Q: The target is a DUF3055 family protein from Bacillaceae, with this sequence: MEILLEEREDQTVHYYCIATDYYRYDISIIYSNLFCGKAMVISIQTGKMVLMCKEDIENEEYWLGRLGINTIDVPVCRDFLLTVLDQKQFANQY

The starting design is a 65-residue minibinder: DERRDVLSEEVIEAIGRLAFEASLALRSSGAPSVTREVTLGDLRIRVTLDRDGELDIRILRIRPQ

Co-folded model of the target and the binder:
């Protein structure tokens, strides 16, 4: 038995609630240095997750089904993801 | 040093799932920390999250190299 990798980091799990006129989406987002510039986006409702960055938002097939996002709410959820994945990119204020 | 070669997409997804599960368990528990792990092939992936927000991620080989 041998240790191949150990990473210790200060992280919190971020929780968001997106309530539209139609549905409610509870989304958790996890950041880690090990995710190579992406974030783990998790739907509480579906229990499924997708590893994505800002560029992946354009590929809606990649995240809509896994996050359980209804077609009517795509514009709202797209704007949400664009905001939070952009904020993560600037979290340290260089 | 090629140790980051262990970070396949499967491993990264497992880390995220364990971290999420640990966060949920910590919220419902009075314990000072929560550890979750999974075995993936010859790897054991272990994630510990404590109440201070420190995340410890370890990837172990479970058989001699």
């Amino acid at each position: 038995m041998e240790i191949l990798l150990e990473e210790r980091e200060d992280q919190t799990v971020h929780y968001y609630c997106i309530a539209t006129d139609y549905y409610r989406y509870d989304i958790s987002i996890i950041y880690s240095n090990l995710f190579c510039g992406k974030a783990m986006v998790i739907s509480i409702q579906t229990g499924k997750m997708v590893l994505m960055c800002k560029e992946d938002i354009e590929n809606e097939e990649y995240w809509l089904g896994r996050l359980g996002i209804n077609t009517i709410d795509v514009p709202v959820c797209r704007d949400f993801l664009l905001t939070v994945l952009d904020q993560k990119q600037f979290a340290n204020q260089y | 040093d090629e140790r980051r070669d262990v970070l396949s997409e499967e491993v990264i997804e497992a880390i995220g799932r364990l971290a999420f599960e640990a966060s949920l368990a910590l919220r419902s528990s009075g314990a000072p920390s929560v550890t979750r792990e999974v075995t993936l092939g010859d790897l054991r992936i272990r994630v510990t999250l404590d109440r201070d927000g420190e995340l410890d991620i370890r990837i172990l080989r479970i058989r001699p190299q």

What is the site like?

A: It is mostly strands, including the target's acidic N-terminal stretch and hydrophobic residues such as I30, L34 and I42. All structures and binding outcomes here are predicted rather than measured.

Q: Say round 1 puts R17V and L55M into the binder. Gain, loss, or no real change?

A: No real change is predicted. Neither the start nor this variant, altered in helix 1 and strand 3, docks convincingly, so contacts explain nothing. The start remains the parent, the design that later mutations build on.

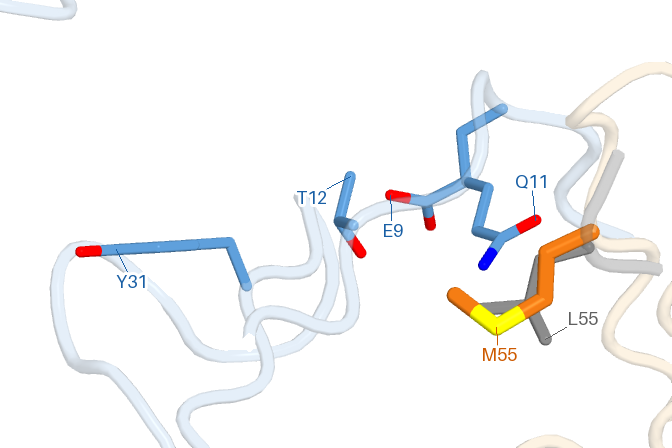
L55M near target E9, Q11 and Y31, with the old side chain gray, the new one orange and target residues blue. These views use one predicted model apiece and draw its polar contacts as dashes; the text counts only contacts that most of the models share.

Q: Does the L7F and I57T variant bind less well than the parent?

A: No, about as well in the prediction. These loop and strand 3 mutations still leave the binder without a reliable placement, and both are dropped.

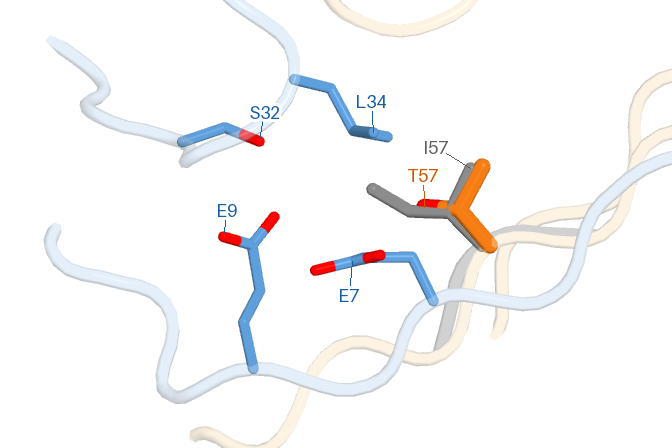
I57T near target E7, E9, S32 and L34.

Q: Do A19K and I57S improve the fit?

A: Yes, predicted binding improves, making this the parent. On helix 1, K19 forms a salt bridge with target E9, hydrogen bonds to Q11 and the Y31 backbone, and lies against I30. On strand 3, S57 pairs backbones with target E7. Lysine plausibly suits this acidic spot, though either mutation could be responsible.

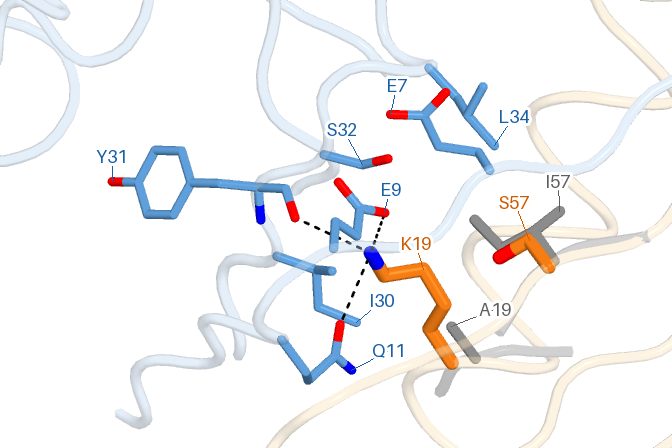
A19K and I57S with target E7, E9, Q11, I30 and Y31.

Q: Is the version with V6I, R61I and Q65N a better binder?

A: Yes, it is predicted to be better, and all three carry forward. On strand 3, R61 pairs with the backbone of target E2, whereas I61 pairs with and rests against target L4 and L5. Binder L55 gains backbone bonding to target Q11, suggesting a shifted strand alignment that puts isoleucine beside leucines. In the binder's loops, I6 keeps target L4 but loses L5, and N65 just grazes target M1.

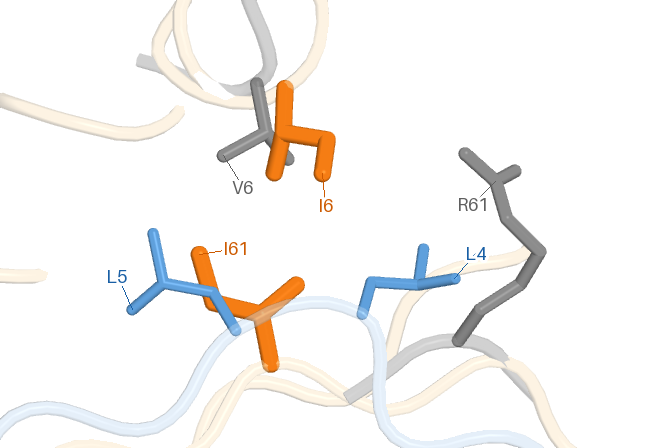
R61I and V6I with target L4 and L5, the old binder overlaid on the new pose.

Q: K19R, R63Y and N65W: keep or toss?

A: Toss; predicted binding is far worse. Binder R19 keeps the salt bridge to target E9 but trades its Q11 hydrogen bond for others to Y31 and S32. Binder Y63 keeps backbone pairing with target E2 but, being uncharged, loses that salt bridge. Binder W65 hardly reaches the target, so the two lost polar links are likelier causes.

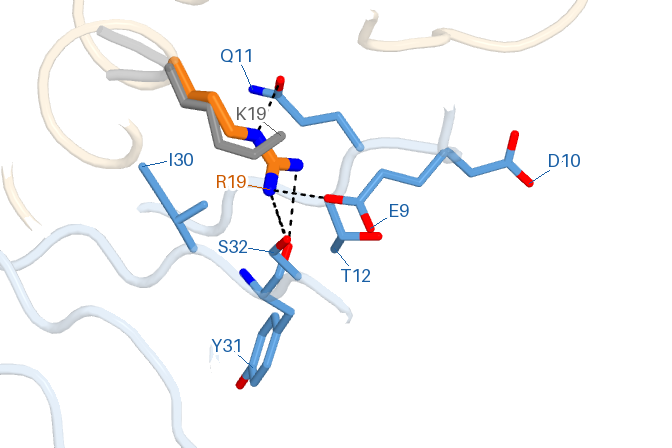
K19R among target E9, Q11, I30, Y31 and S32.

Q: Do R58H and I59V weaken the interaction?

A: No, the modelled interaction tightens greatly, giving a new parent. Binder R58 forms a salt bridge with target E6 but sits near positive R8. H58 hydrogen bonds to E6 and touches both, probably easing repulsion. Binder V59 preserves the contacts with target E7 and L34, while binder I15, S23 and L60 gain packing. The two mutations share the credit.

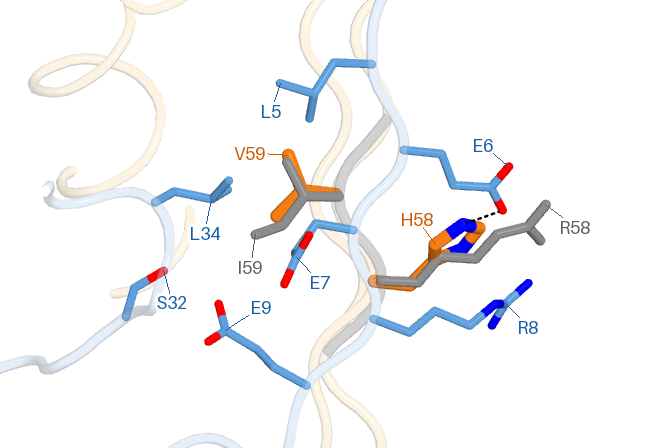
I59V and R58H with target E6, E7, R8 and L34.

Q: Suppose round 7 introduces I6Y and E54Y. What happens to binding?

A: A loss is predicted, so the parent stays. In the binder's loops, Y6 adds a hydrogen bond to the target's L4 backbone and contact with L5, while Y54 removes a like charge near target D10. Both look helpful, and although binder L60 loses target I3, the contacts do not readily explain the result.

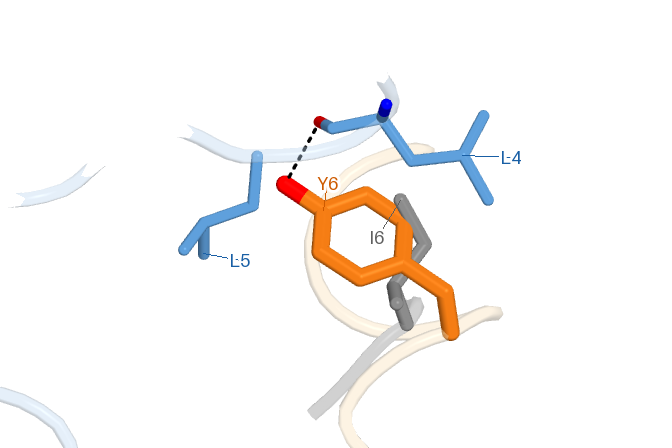
I6Y beside target L4 and L5.

Q: Does the L55T and H58K variant bind less well than the parent?

A: Yes, far less well by prediction, and it is discarded. Binder T55 keeps leucine's contacts with target Q11. Binder K58 restores the salt bridge to target E6 but also the positive charge beside R8, echoing arginine and supporting the repulsion idea. Binder S57 also loses its hydrogen bond to target Q11, so charge may be only part of it.

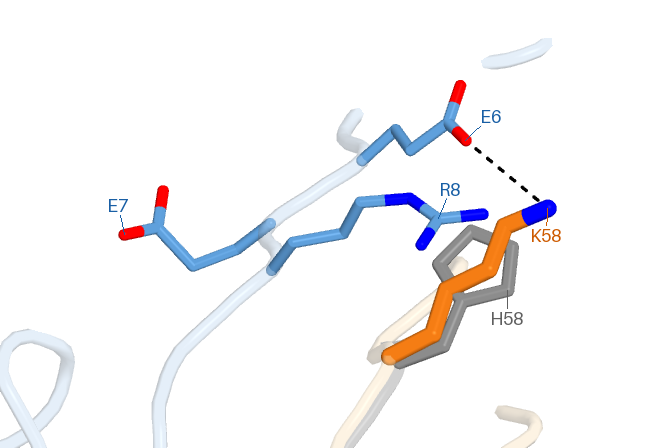
H58K beside target E6, E7 and R8.

Q: Do G16Y and S23A make the surfaces more complementary?

A: No, computed binding worsens sharply, and the parent stands. On helix 1, G16 only skims the target, whereas Y16 presses against target I30, F35, M40 and their neighbours. Binder I15 and V59 lose target L34, as though the ring props the helix away. Binder A23 also lacks the hydroxyl that bonds to target Y15.

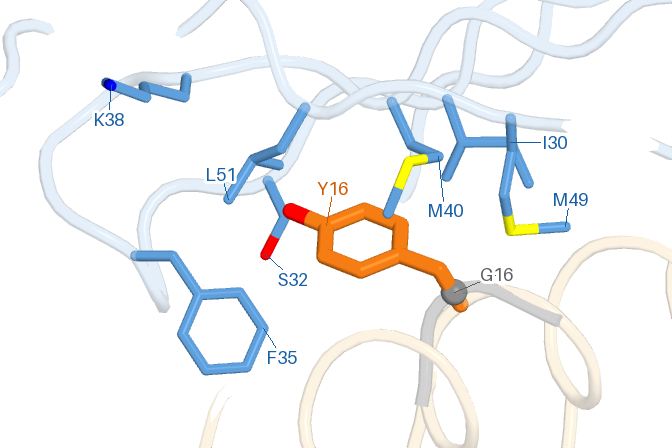
G16Y among target I30, S32, F35, M40 and L51.

Q: Would F20M with L55Q make a better binder?

A: No, a poorer one is predicted, so neither is kept. Binder F20 covers target S28, I30, I42 and I44, but M20 reaches only S28 and I42, suggesting that a broad ring suits this patch. Binder Q55 touches target D10 and Q11 but loses backbone pairing with Q11, which could also matter.

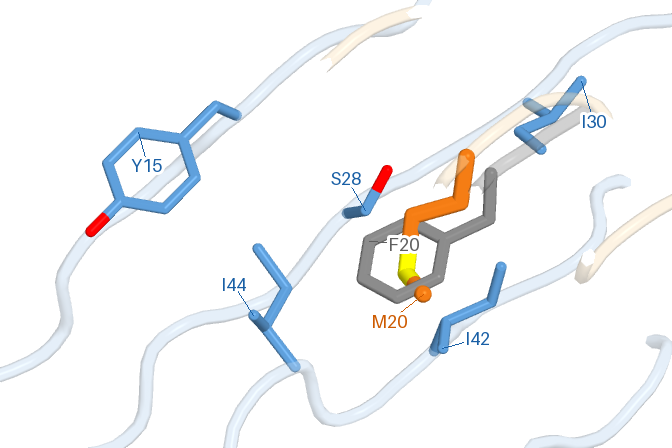
F20M with target S28, I30, I42 and I44.

Q: I12K and I62T in round 11: keep or toss?

A: Either, since predicted binding is about the same; the parent stays. Binder K12 lies against target F35 and L51 as isoleucine does, presumably using its hydrocarbon stem. Binder T62 keeps target M1 and adds I3 without evident benefit.

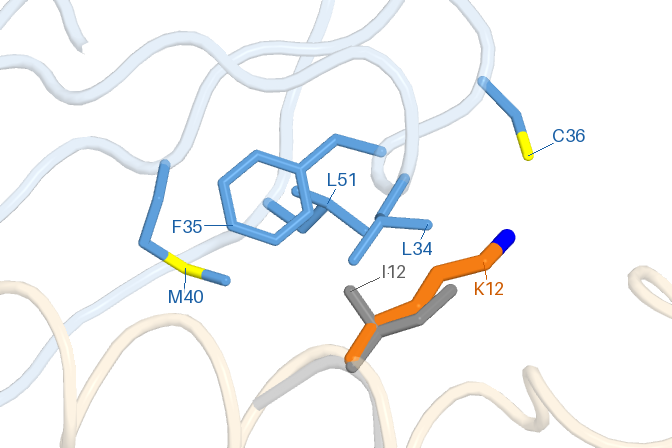
I12K near target L34, F35 and L51.

Q: Do I12M, E13M and S57Q weaken the interaction?

A: Yes, it is predicted to weaken, and they are dropped. The helix methionines add packing against target C36, M40 and M49. However, binder Q57 keeps backbone pairing with target E9 while losing serine's hydrogen bond to Q11, and binder S23 loses its bond to target Y15. The added packing apparently fails to compensate.

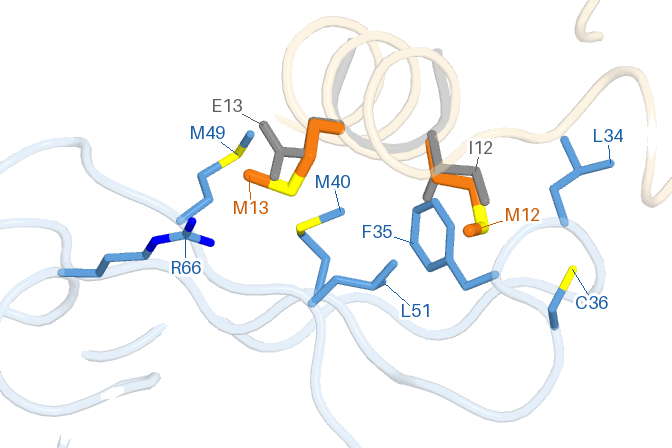
I12M and E13M with target F35, C36, M40, M49 and L51.

Q: Say the binder gets R4V and D56L. Gain, loss, or neither?

A: Neither, in the prediction, so the parent is retained. Binder position 4, in a loop, makes no lasting target contact either way. On strand 3, L56 replaces a like charge near target D10 with packing, so that repulsion seems to cost little.

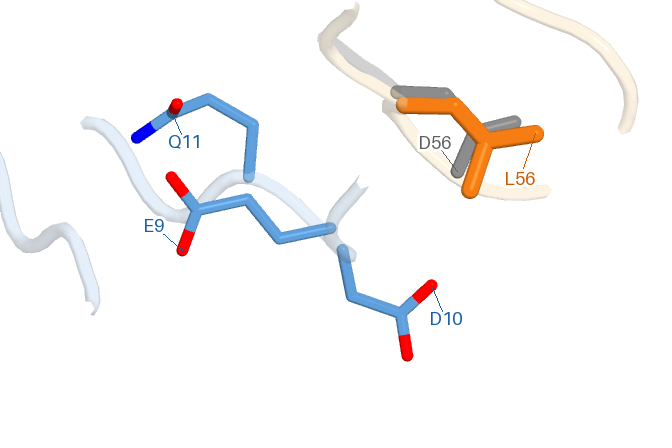
D56L beside target E9, D10 and Q11.

Q: Does the K19Y and S23Y variant bind less well than the parent?

A: Yes, it is expected to bind less well and is set aside. Binder Y19 still bonds to target Q11 and adds F35 and M40, but cannot form the E9 salt bridge. Binder Y23 gains target I30 and I42 but loses the Y15 hydrogen bond. Again, more packing seems a poor exchange for polar links.

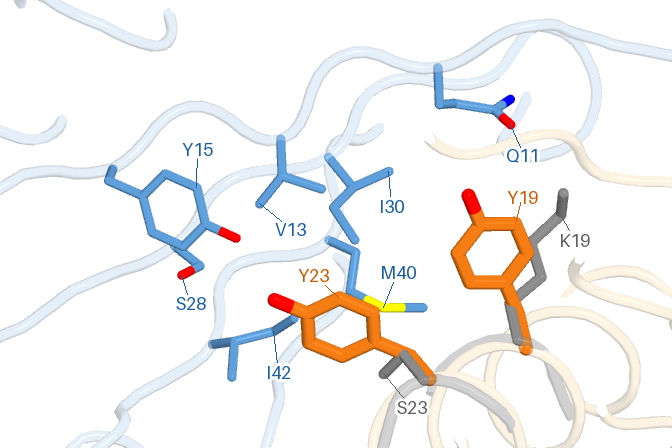
K19Y and S23Y with target Q11, V13, Y15, I30 and I42, the old binder overlaid on the new pose.

Q: Do D56Y, L60K and I62W improve the interface?

A: No, modelled binding is essentially unchanged, and the parent remains. Along strand 3, Y56 rests on target D10, K60 keeps target I3 but loses E6, and W62 touches target I3 as well as M1. These positions appear tolerant, although opposing effects could cancel.

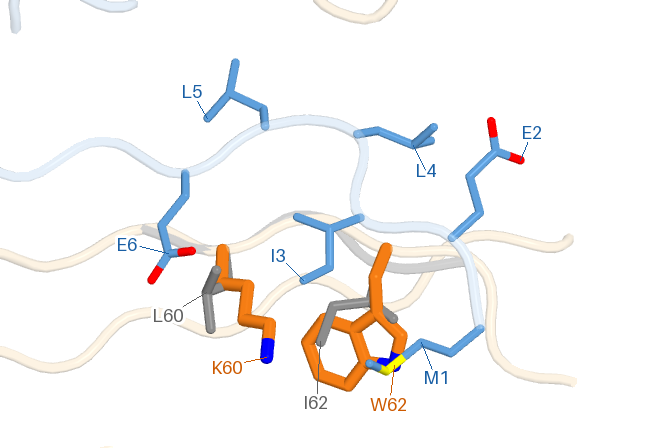
I62W and L60K with target M1, I3 and E6.

Q: Is the version with I15M, K19L and S23Y a better binder?

A: No, it is predicted to be far poorer and is rejected. Binder M15 keeps target L34, but L19 retains only target I30, losing both E9 and Q11. Binder Y23 again lacks the bond to target Y15, which binder R27 also stops touching. Losing these polar anchors together probably loosens the helix.

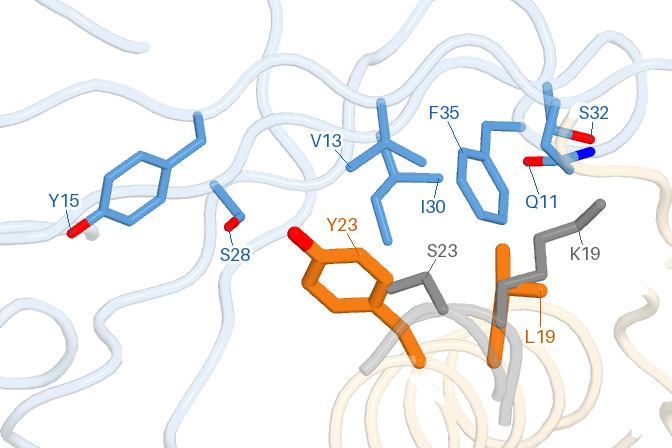
K19L and S23Y with target Q11, V13, Y15 and I30.

Q: Which design comes out best overall?

A: The round 6 design, carrying V6I, A19K, I57S, R58H, I59V, R61I and Q65N. It has a confidently modelled interface and is predicted to bind far better than the start.

Its sequence is: DERRDILSEEVIEAIGRLKFEASLALRSSGAPSVTREVTLGDLRIRVTLDRDGELDSHVLIIRPN

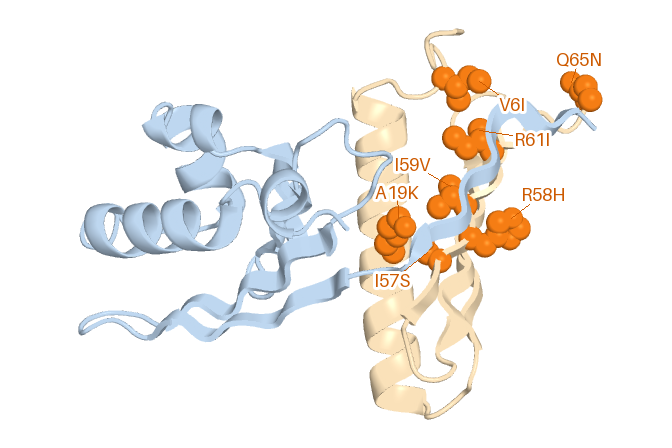
The final complex, with the target pale blue, the binder pale orange and side chains that differ from the start as orange spheres.

Q: So what does this target want from a binder?

A: The predictions favor a strand that pairs with the target's N-terminal stretch through the backbones of binder residues 55, 57, 59, 61 and 63. Along it, they favor small, polar S57 by target Q11, largely neutral H58 by target E6 and R8, hydrophobic V59 and I61 against target leucines, and positive R63 by target E2.

On the helix, they favor lysine at 19 for target E9 and Q11, an aromatic ring at 20 for the isoleucine patch, and a small hydroxyl at 23 for target Y15. Binder positions 56, 60 and 62 look permissive.

Since the mutations come in groups, each preference is an inference. With that caution, the predictions argue against bulk at binder 16 or 23, a positive charge at 58, and trading polar anchors or backbone pairing for extra packing.